The target was UPF0235 protein GSUB_11735, a bacterial protein, or possibly one domain of it. Its site was a set of strands bearing hydrophobic side chains, bordered by polar loops and a helix carrying arginines. The binder was an antibody Fv. All the structures and binding effects described here were computed, and none was measured.

Target sequence: MNSALTETQEGVIVAVYVQPRASRDEVVGMHGDALRVRLTAPPVEGAANRRCREFLAKLFGVPKSDVALVSGDKSRHKRLLIRGVDAAAAFERLK

Starting design: VH: EVTLKESGPALVKPTQTLTLTCTFSGFSLSTILVGVGWIRQPPGKALEWLANIWVNDEKDYNPSLKNRLTISKDTSKNQVVLTMTNMDPVDTATYYCARLVLVNYDVWGQGTMVTVSS VL: DIQMTQSPSSLSASVGDRVTITCLASEDIDKQLAWYQQKPGKAPKLLIYAASTLQSGVPSRFSGSGSGTDYTLTISSLQPEDFATYYCQQTYSQRRTFGGGTKVEIK

Backbone model:
Amino acid sequence: MNSALTETQEGVIVAVYVQPRASRDEVVGMHGDALRVRLTAPPVEGAANRRCREFLAKLFGVPKSDVALVSGDKSRHKRLLIRGVDAAAAFERLK
Amino acid sequence: EVTLKESGPALVKPTQTLTLTCTFSGFSLSTILVGVGWIRQPPGKALEWLANIWVNDEKDYNPSLKNRLTISKDTSKNQVVLTMTNMDPVDTATYYCARLVLVNYDVWGQGTMVTVSS
Amino acid sequence: DIQMTQSPSSLSASVGDRVTITCLASEDIDKQLAWYQQKPGKAPKLLIYAASTLQSGVPSRFSGSGSGTDYTLTISSLQPEDFATYYCQQTYSQRRTFGGGTKVEIK
């Protein structure tokens, strides 16, 4: 079962569950079928989304412009598209 | 071939509830990669996004209209339904449904004109 | 909300002219931008996504560029069938706000 990663023709969708107000950005395991991610963003509209895009770009080794928010704008449950990688490459980055 | 078609009343009176149905073919809501969105356009004016729905029942609404909009789906019929309450003459517009692939609306229906007047 | 400001609101040009349309976002949208073409009485058609990627089937005379808050659609040699209104749309947030449109009129 691939719980957090979904292959697409443009790259991979990553499902995340975001916890803001953390002391550092980090993947801390799973939340259901999503990556549980802590972010240093304040609880201000848009800040968590921007930080999530930045963190995932660094994590998967792509430019920020290759990370797009697909869904979950106002939700802790978010889906982001990471362009230019496949699920296998993305999984290697998660270990 | 991917197609979408909007259906519903052409004329609605002020305060009534509008119900629009998007019937699509050539794809299904069977993957989290694909959604359906609703966009409207008042005559001679710009496009305005209304709502999206995805296979996992994830939904998003235009915040300026959020208390008036409800989006739902019937996956077995390849249909998405938009309900908009308390219609006003300013809501007169052409209403489009469109396939949302990842972050873009790549195929649109032909649109249906809805006029709100007494 | 991220606001998208298009300019000009309309323009007139001759067949063969190079046409440039500008879209300004109220905040950095990091190339998460699409361009749509809409002919009178027709539904919009996706032209460009991710700021510069041409949608399949779109003529190569169309191109997109930009970064940060500033984006441009260019038609390198205007054709009669390019008479239309053009809209940008940010895809940075799920709310997908559109610009006000640019009407291109062929002389």
């Amino acid at each position: 079962m691939n719980s957090a990663l979904t292959e697409t023709q443009e790259g991979v969708i990553v499902a995340v569950y975001v916890q803001p107000r953390a002391s550092r950005d980090e993947v801390v395991g799973m939340h259901g079928d999503a990556l549980r991610v802590r972010l240093t963003a304040p609880p201000v509209e848009g800040a968590a989304n921007r930080r999530c895009r930045e963190f995932l770009a660094k994590l998967f080794g792509v430019p920020k412009s290759d990370v797009a928010l697909v869904s979950g704008d106002k939700s802790r449950h978010k889906r982001l598209l990471i362009r230019g990688v496949d699920a296998a490459a993305a999984f290697e980055r998660l270990k | 071939e991917v197609t979408l078609k909007e259906s519903g009343p052409a004329l609605v009176k002020p305060t009534q509830t509008l119900t629009l149905t998007c019937t699509f073919s050539g794809f299904s809501l069977s993957t989290i990669l694909v959604g359906v969105g609703w966009i409207r356009q008042p005559p001679g004016k710009a496009l305005e996004w209304l709502a999206n729905i995805w296979v996992n029942d994830e939904k998003d609404y235009n915040p300026s209209l959020k208390n008036r909009l409800t989006i739902s789906k019937d996956t077995s019929k390849n249909q998405v339904v938009l309900t908009m309450t308390n219609m006003d003459p300013v809501d007169t517009a052409t209403y489009y449904c469109a396939r949302l692939v990842l972050v873009n609306y790549d195929v649109w229906g032909q649109g249906t004109m809805v006029t709100v007047s007494s | 909300d991220i606001q998208m400001t298009q300019s000009p609101s309309s323009l007139s040009a001759s067949v063969g002219d190079r046409v440039t349309i500008t879209c300004l976002a109220s905040e950095d949208i990091d190339k998460q931008l699409a361009w749509y073409q809409q002919k009178p009485g027709k539904a919009p058609k996706l032209l460009i996504y991710a700021a510069s990627t041409l949608q399949s089937g779109v003529p190569s005379r169309f191109s997109g560029s930009g970064s940060g808050t500033d984006y441009t659609l260019t038609i390198s040699s205007l054709q009669p069938e390019d008479f239309a209104t053009y809209y940008c749309q940010q895809t940075y947030s799920q709310r997908r706000t559109f610009g006000g449109g640019t009407k291109v009129e062929i002389k």

Residues are numbered sequentially along each chain, not by an antibody scheme. Each step was made from, and compared with, the best design so far, called the reference.

The first step, heavy-chain W54L, ranked far better than the start and became the reference. In CDR-H2, the tryptophan had rested against target V70 and R79, whereas leucine only grazed V70 and S71. Light-chain Q94 gained a hydrogen bond to the target's V70 backbone, while polar links to target R79 and R53 disappeared. The smaller side chain may have let the Fv settle differently, though the contacts alone did not explain so large a gain.

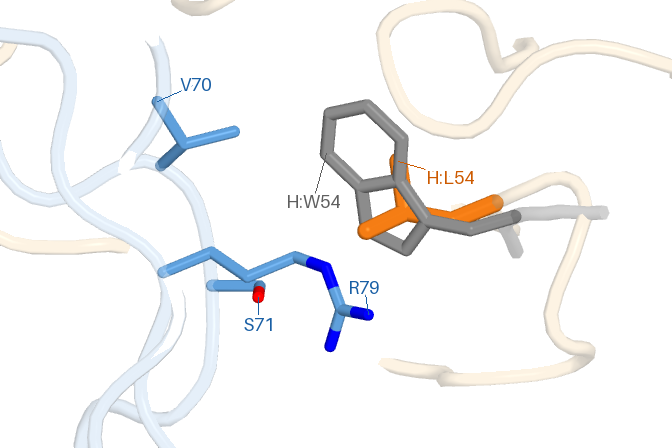
Heavy-chain W54L, with the old side chain in gray, the new one in orange and target V70, S71 and R79 in blue. Here and below, any dashes link polar atoms that lie close in one sampled model; a bond that most other predictions lack is treated as absent in the text.

Light-chain Q94K was predicted to impair binding severely. This CDR-L3 glutamine had lain against target S71 and D73 and hydrogen-bonded to the backbone of V70 and D73. The variant could not be placed reliably on the target. An amide can both donate and accept hydrogen bonds, and lysine, a charged donor, was perhaps a poor stand-in.

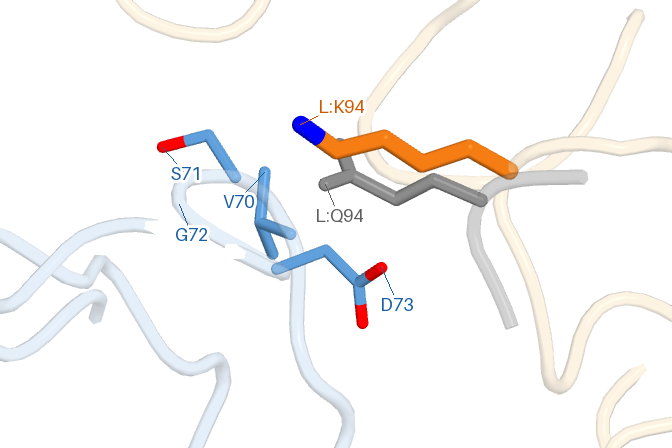
Light-chain Q94K beside target V70, S71, G72 and D73.

Heavy-chain E58T ranked far worse. The CDR-H2 glutamate had hydrogen-bonded to target S71 and the backbone of G72. Threonine was probably too short to span that gap, but there was no dependable model of the complex to check.

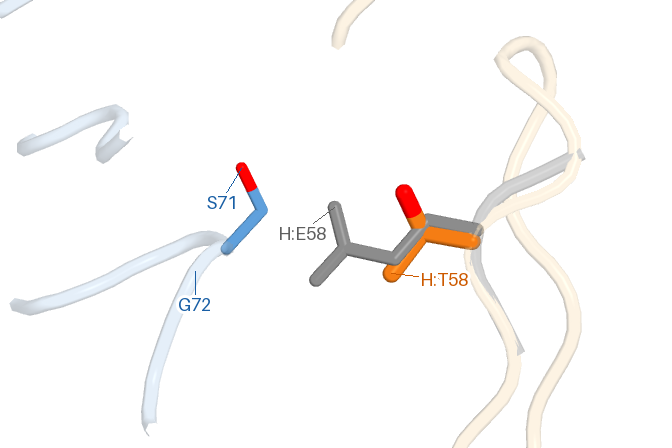
Heavy-chain E58T overlaid on the reference pose, with target S71 and G72.

With heavy-chain L33A, the design ranked better, and the substitution was carried forward. The CDR-H1 leucine had sat against target T8 and I13, while alanine only brushed I13 and V70. Light-chain Q94 also lost its hydrogen bond to the target's V70 backbone. These thinner contacts offered no clear reason for the gain.

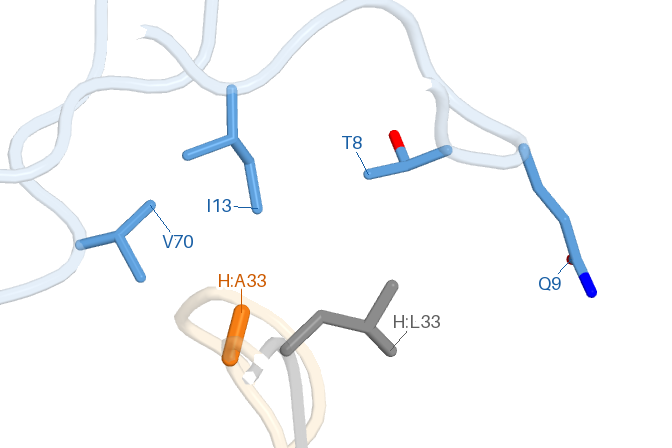
Heavy-chain L33A near target T8, I13 and V70.

Light-chain Q32L + A50W ranked far worse. In CDR-L1, leucine traded the glutamine's hydrogen bond to the target's S65 backbone for contact with A68. In CDR-L2, where alanine had scarcely reached target R83, tryptophan spread over D66, A68, L81 and R83 and hydrogen-bonded to E10. The lost backbone bond or the added bulk among charged residues may have outweighed the extra contact, but the step could not separate them.

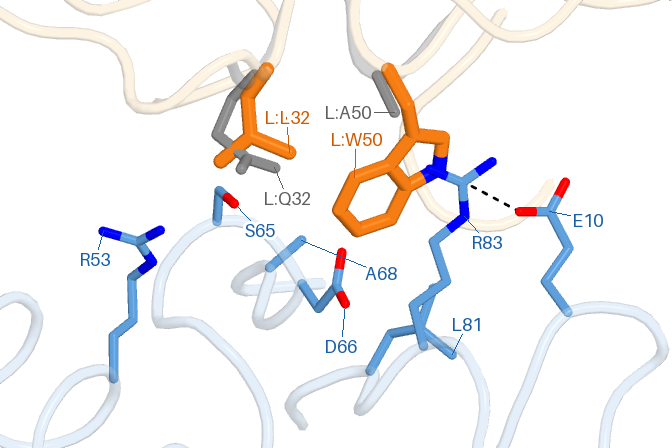
Light-chain Q32L + A50W with target E10, S65, D66, A68, L81 and R83.

Light-chain R95W was predicted to impair binding. The CDR-L3 arginine had stood near target K74, another positive charge, and tryptophan found no lasting contact. Removing a likely repulsion should have helped, as should a new salt bridge from light-chain E27 to target R50, so the contacts left this result unexplained.

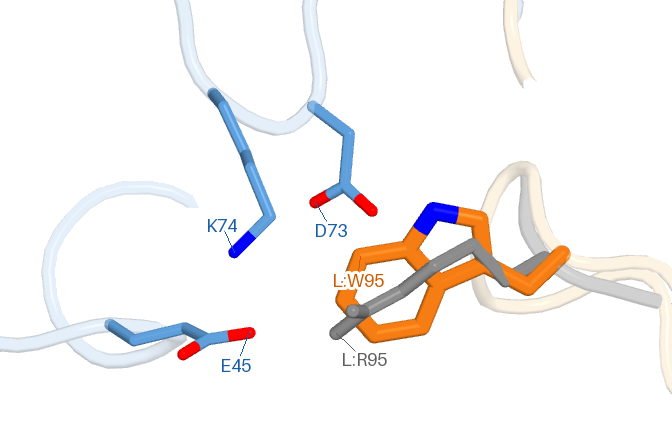
Light-chain R95W with target E45, D73 and K74.

Light-chain Q94R ranked far worse and yielded no trustworthy pose. In the reference, glutamine lay against target S71 and D73 and hydrogen-bonded to the backbone of G72 and D73. Together with the lysine result, this suggested that a long, positive side chain fitted poorly here, despite the nearby aspartate.

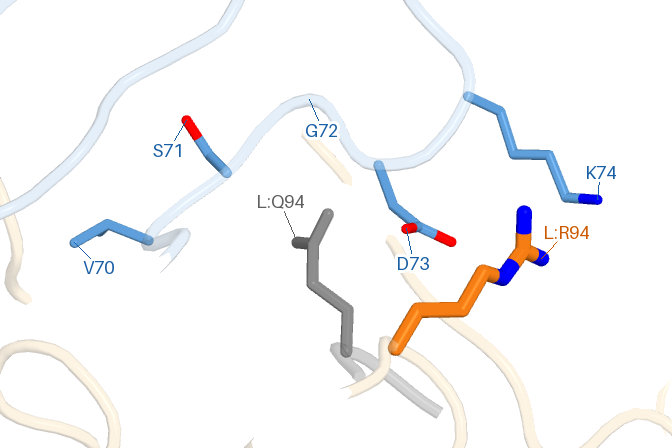
Light-chain Q94R alongside target residues V70 to K74.

Heavy-chain N56W + V103Y was predicted to impair binding greatly. In CDR-H2, an asparagine that had skimmed target R79 became a tryptophan covering V70, S71 and R79. In CDR-H3, valine's contact with target V70 gave way to a tyrosine that touched A68 and L81 and hydrogen-bonded to E10 and R83. Light-chain Q94 lost its bond to the target's G72 backbone, hinting that one or both large rings had shifted the fit.

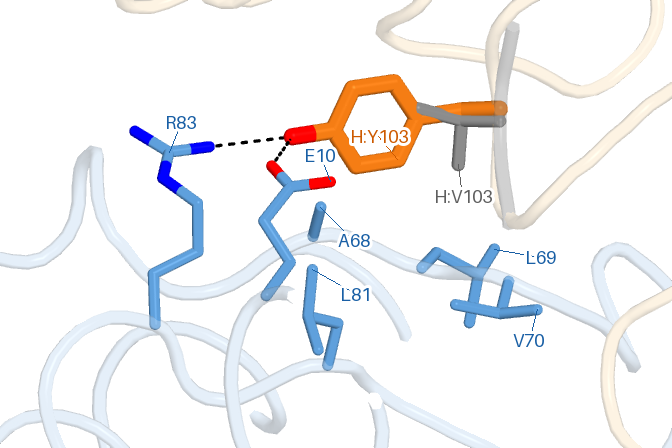
Heavy-chain V103Y among target E10, A68, V70, L81 and R83.

Heavy-chain L54P ranked far worse, with no reliable placement on the target. Leucine had made only light contact with target V70 and S71, so there was little to lose directly. Proline restricts the backbone and removes its amide hydrogen, which may have distorted CDR-H2.

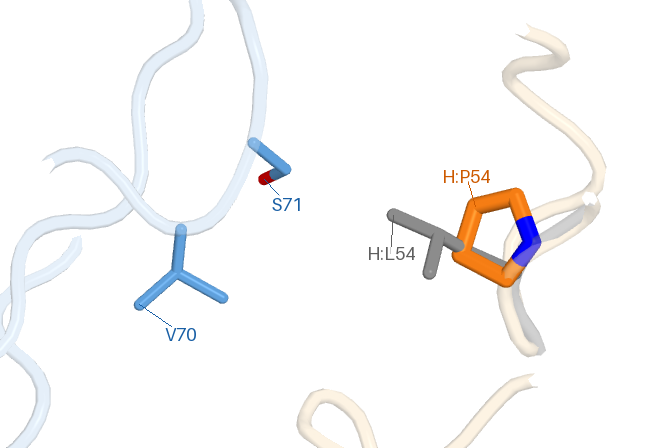
Heavy-chain L54P overlaid on the reference pose, with target V70 and S71.

Light-chain D30E ranked about the same, and the reference kept its aspartate. That CDR-L1 residue had formed a salt bridge with target R53 and rested against K64 and S65. Glutamate paired with target K64 instead, while light-chain E27 gained a salt bridge to target R50 and light-chain Q32 reached target A68 and R83. One charge pair apparently stood in for another.

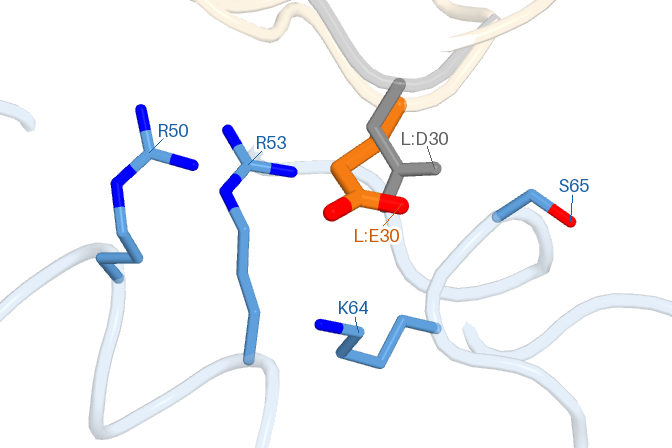
Light-chain D30E near target R50, R53, K64 and S65.

Light-chain D30G ranked worse. Glycine gave up the salt bridge to target R53 and kept only a faint contact with S65. Light-chain E27 and Q32 made the same gains as in the glutamate variant, which suggested that the acidic side chain itself mattered at this basic edge of the site.

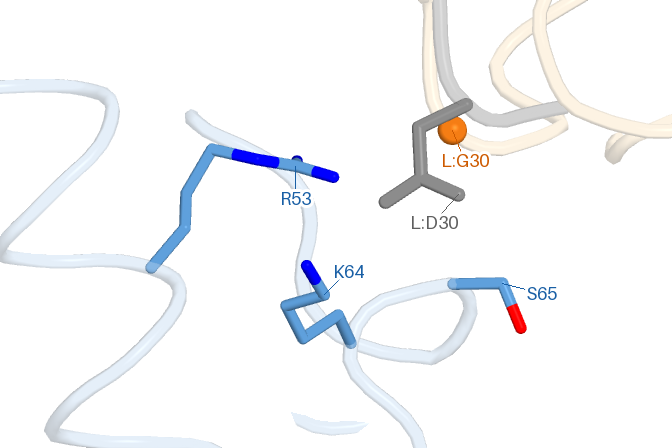
Light-chain D30G near target R53, K64 and S65.

Light-chain R95F was predicted to impair binding sharply. It removed the positive charge beside target K74, but no convincing complex emerged. Both aromatic replacements had now fared badly, possibly because a ring here disturbed the shape of CDR-L3.

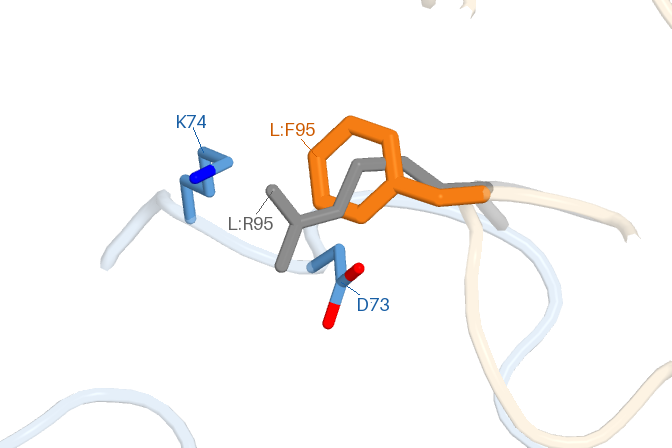
Light-chain R95F overlaid on the reference pose, with target D73 and K74.

Light-chain Q94F + R95Q ranked better, and both substitutions entered the reference. Phenylalanine gave up the hydrogen bonds to the target's G72 and D73 backbone but lay across L69, V70, S71 and D73. The new glutamine just reached target D73 and removed the like charge near K74, while heavy-chain L54 settled against target S71. Broader packing and relief of repulsion could each have contributed.

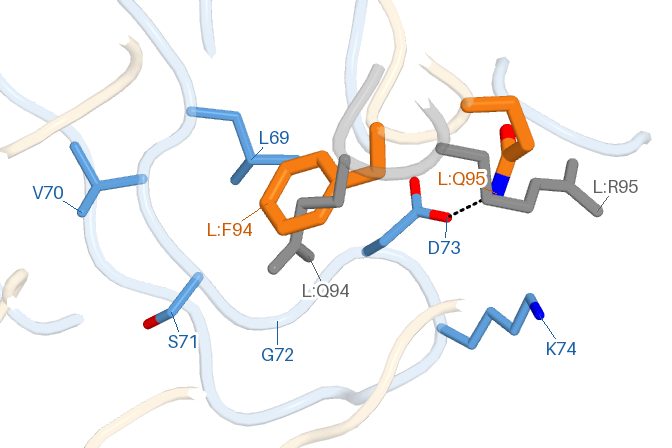
Light-chain Q94F + R95Q along target residues L69 to K74.

Light-chain D30S + Q32L ranked far worse. Serine lost the aspartate's salt bridge to target R53 and its hydrogen bond to the S65 backbone. Leucine touched target A68 but could not replace the glutamine's bonds to the S65 backbone and R83. The pair probably stripped CDR-L1 of its polar anchors, although neither substitution was tested alone.

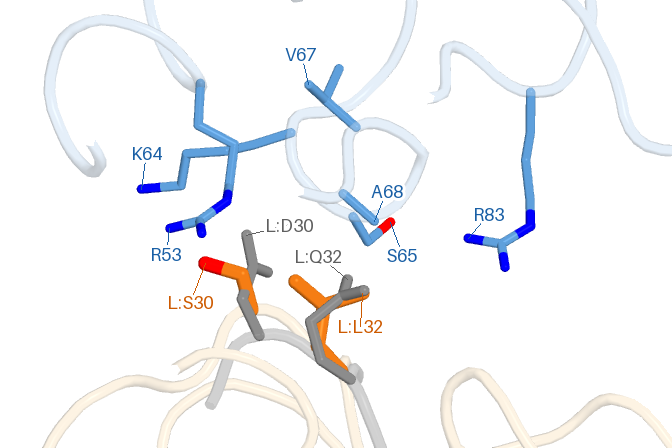
Light-chain D30S + Q32L with target R53, K64, S65, A68 and R83.

Light-chain F94K was predicted to impair binding heavily. Where the ring had covered target L69, V70, S71 and D73, lysine met only D73, and light-chain Y92 lost contact with target R53. Lysine thus did badly here whether its neighbor was arginine or glutamine.

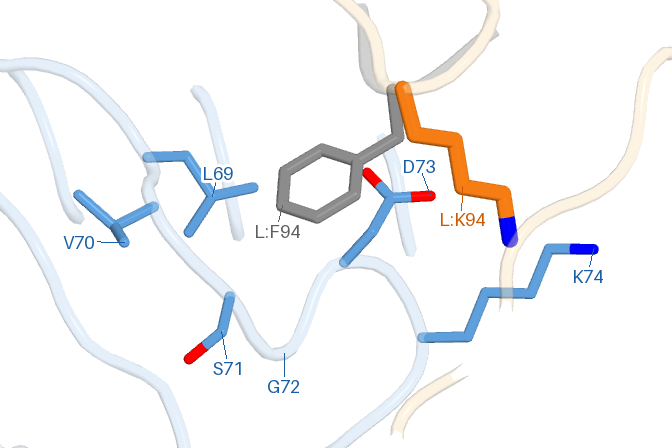
Light-chain F94K beside target residues L69 to K74.

Light-chain F94S ranked far worse. Serine likewise retained only the contact with target D73, and light-chain D30 lost its hydrogen bond to the target's S65 backbone. Because a small, neutral residue also fell short, the ring's reach along the strand seemed to matter, beyond simply avoiding a positive charge.

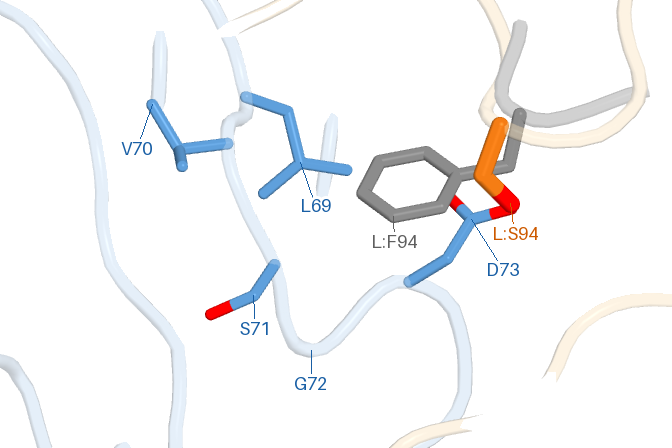
Light-chain F94S beside target residues L69 to D73.

Heavy-chain E58N ranked far worse and could not be positioned with confidence. Glutamate had leaned on target S71 and hydrogen-bonded to the G72 backbone. Asparagine, like threonine, is polar but shorter and uncharged, so the position appeared to need glutamate's length, its charge or both.

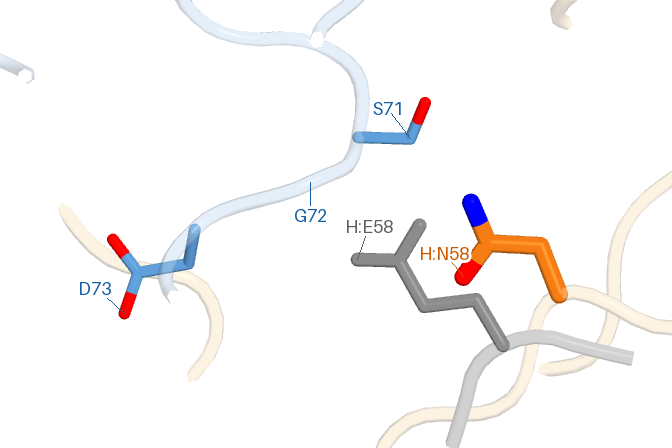
Heavy-chain E58N near target S71, G72 and D73.

The best design overall combined heavy-chain L33A + W54L with light-chain Q94F + R95Q. It ranked far better than the start, and its interface was predicted with confidence.

Final design: VH: EVTLKESGPALVKPTQTLTLTCTFSGFSLSTIAVGVGWIRQPPGKALEWLANILVNDEKDYNPSLKNRLTISKDTSKNQVVLTMTNMDPVDTATYYCARLVLVNYDVWGQGTMVTVSS VL: DIQMTQSPSSLSASVGDRVTITCLASEDIDKQLAWYQQKPGKAPKLLIYAASTLQSGVPSRFSGSGSGTDYTLTISSLQPEDFATYYCQQTYSFQRTFGGGTKVEIK

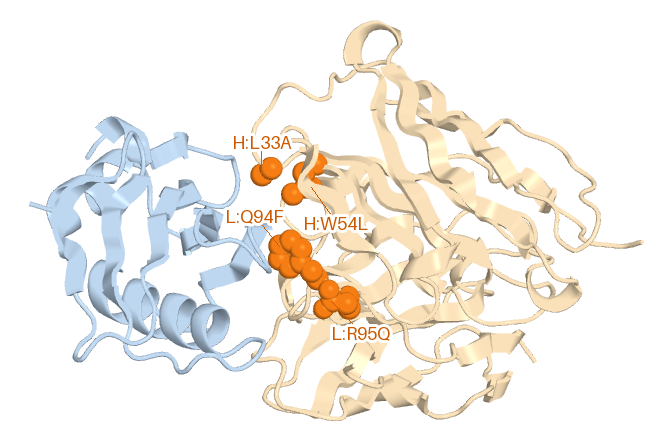
The final complex, with the target in pale blue, the binder in pale orange and side chains that differ from the start as orange spheres.

The predictions favored a binder that held the target's L69 to D73 stretch with both chains: an aromatic ring at light-chain 94 lying along the strand, and a glutamate at heavy-chain 58 reaching the target's G72 backbone. At the basic edge, they favored an acid at light-chain 30, with aspartate and glutamate about equal. Light-chain Q32 added hydrogen bonds to target S65 and R83, though it was only ever changed alongside another residue. Heavy-chain L102 covered target E10, I13 and L81, and light-chain K31, Y49 and Y92 added packing, but none of these was varied.

Elsewhere, modest side chains ranked best: alanine at heavy-chain 33, leucine at heavy-chain 54 and, beside the phenylalanine, glutamine at light-chain 95. The predictions argued against lysine, arginine or serine at light-chain 94, aromatics at light-chain 95, tryptophan or proline at heavy-chain 54, and short, neutral replacements for either acid. They also disfavored the paired substitutions that brought bulky rings to light-chain 50 or heavy-chain 56 and 103, even though those rings touched more of the target.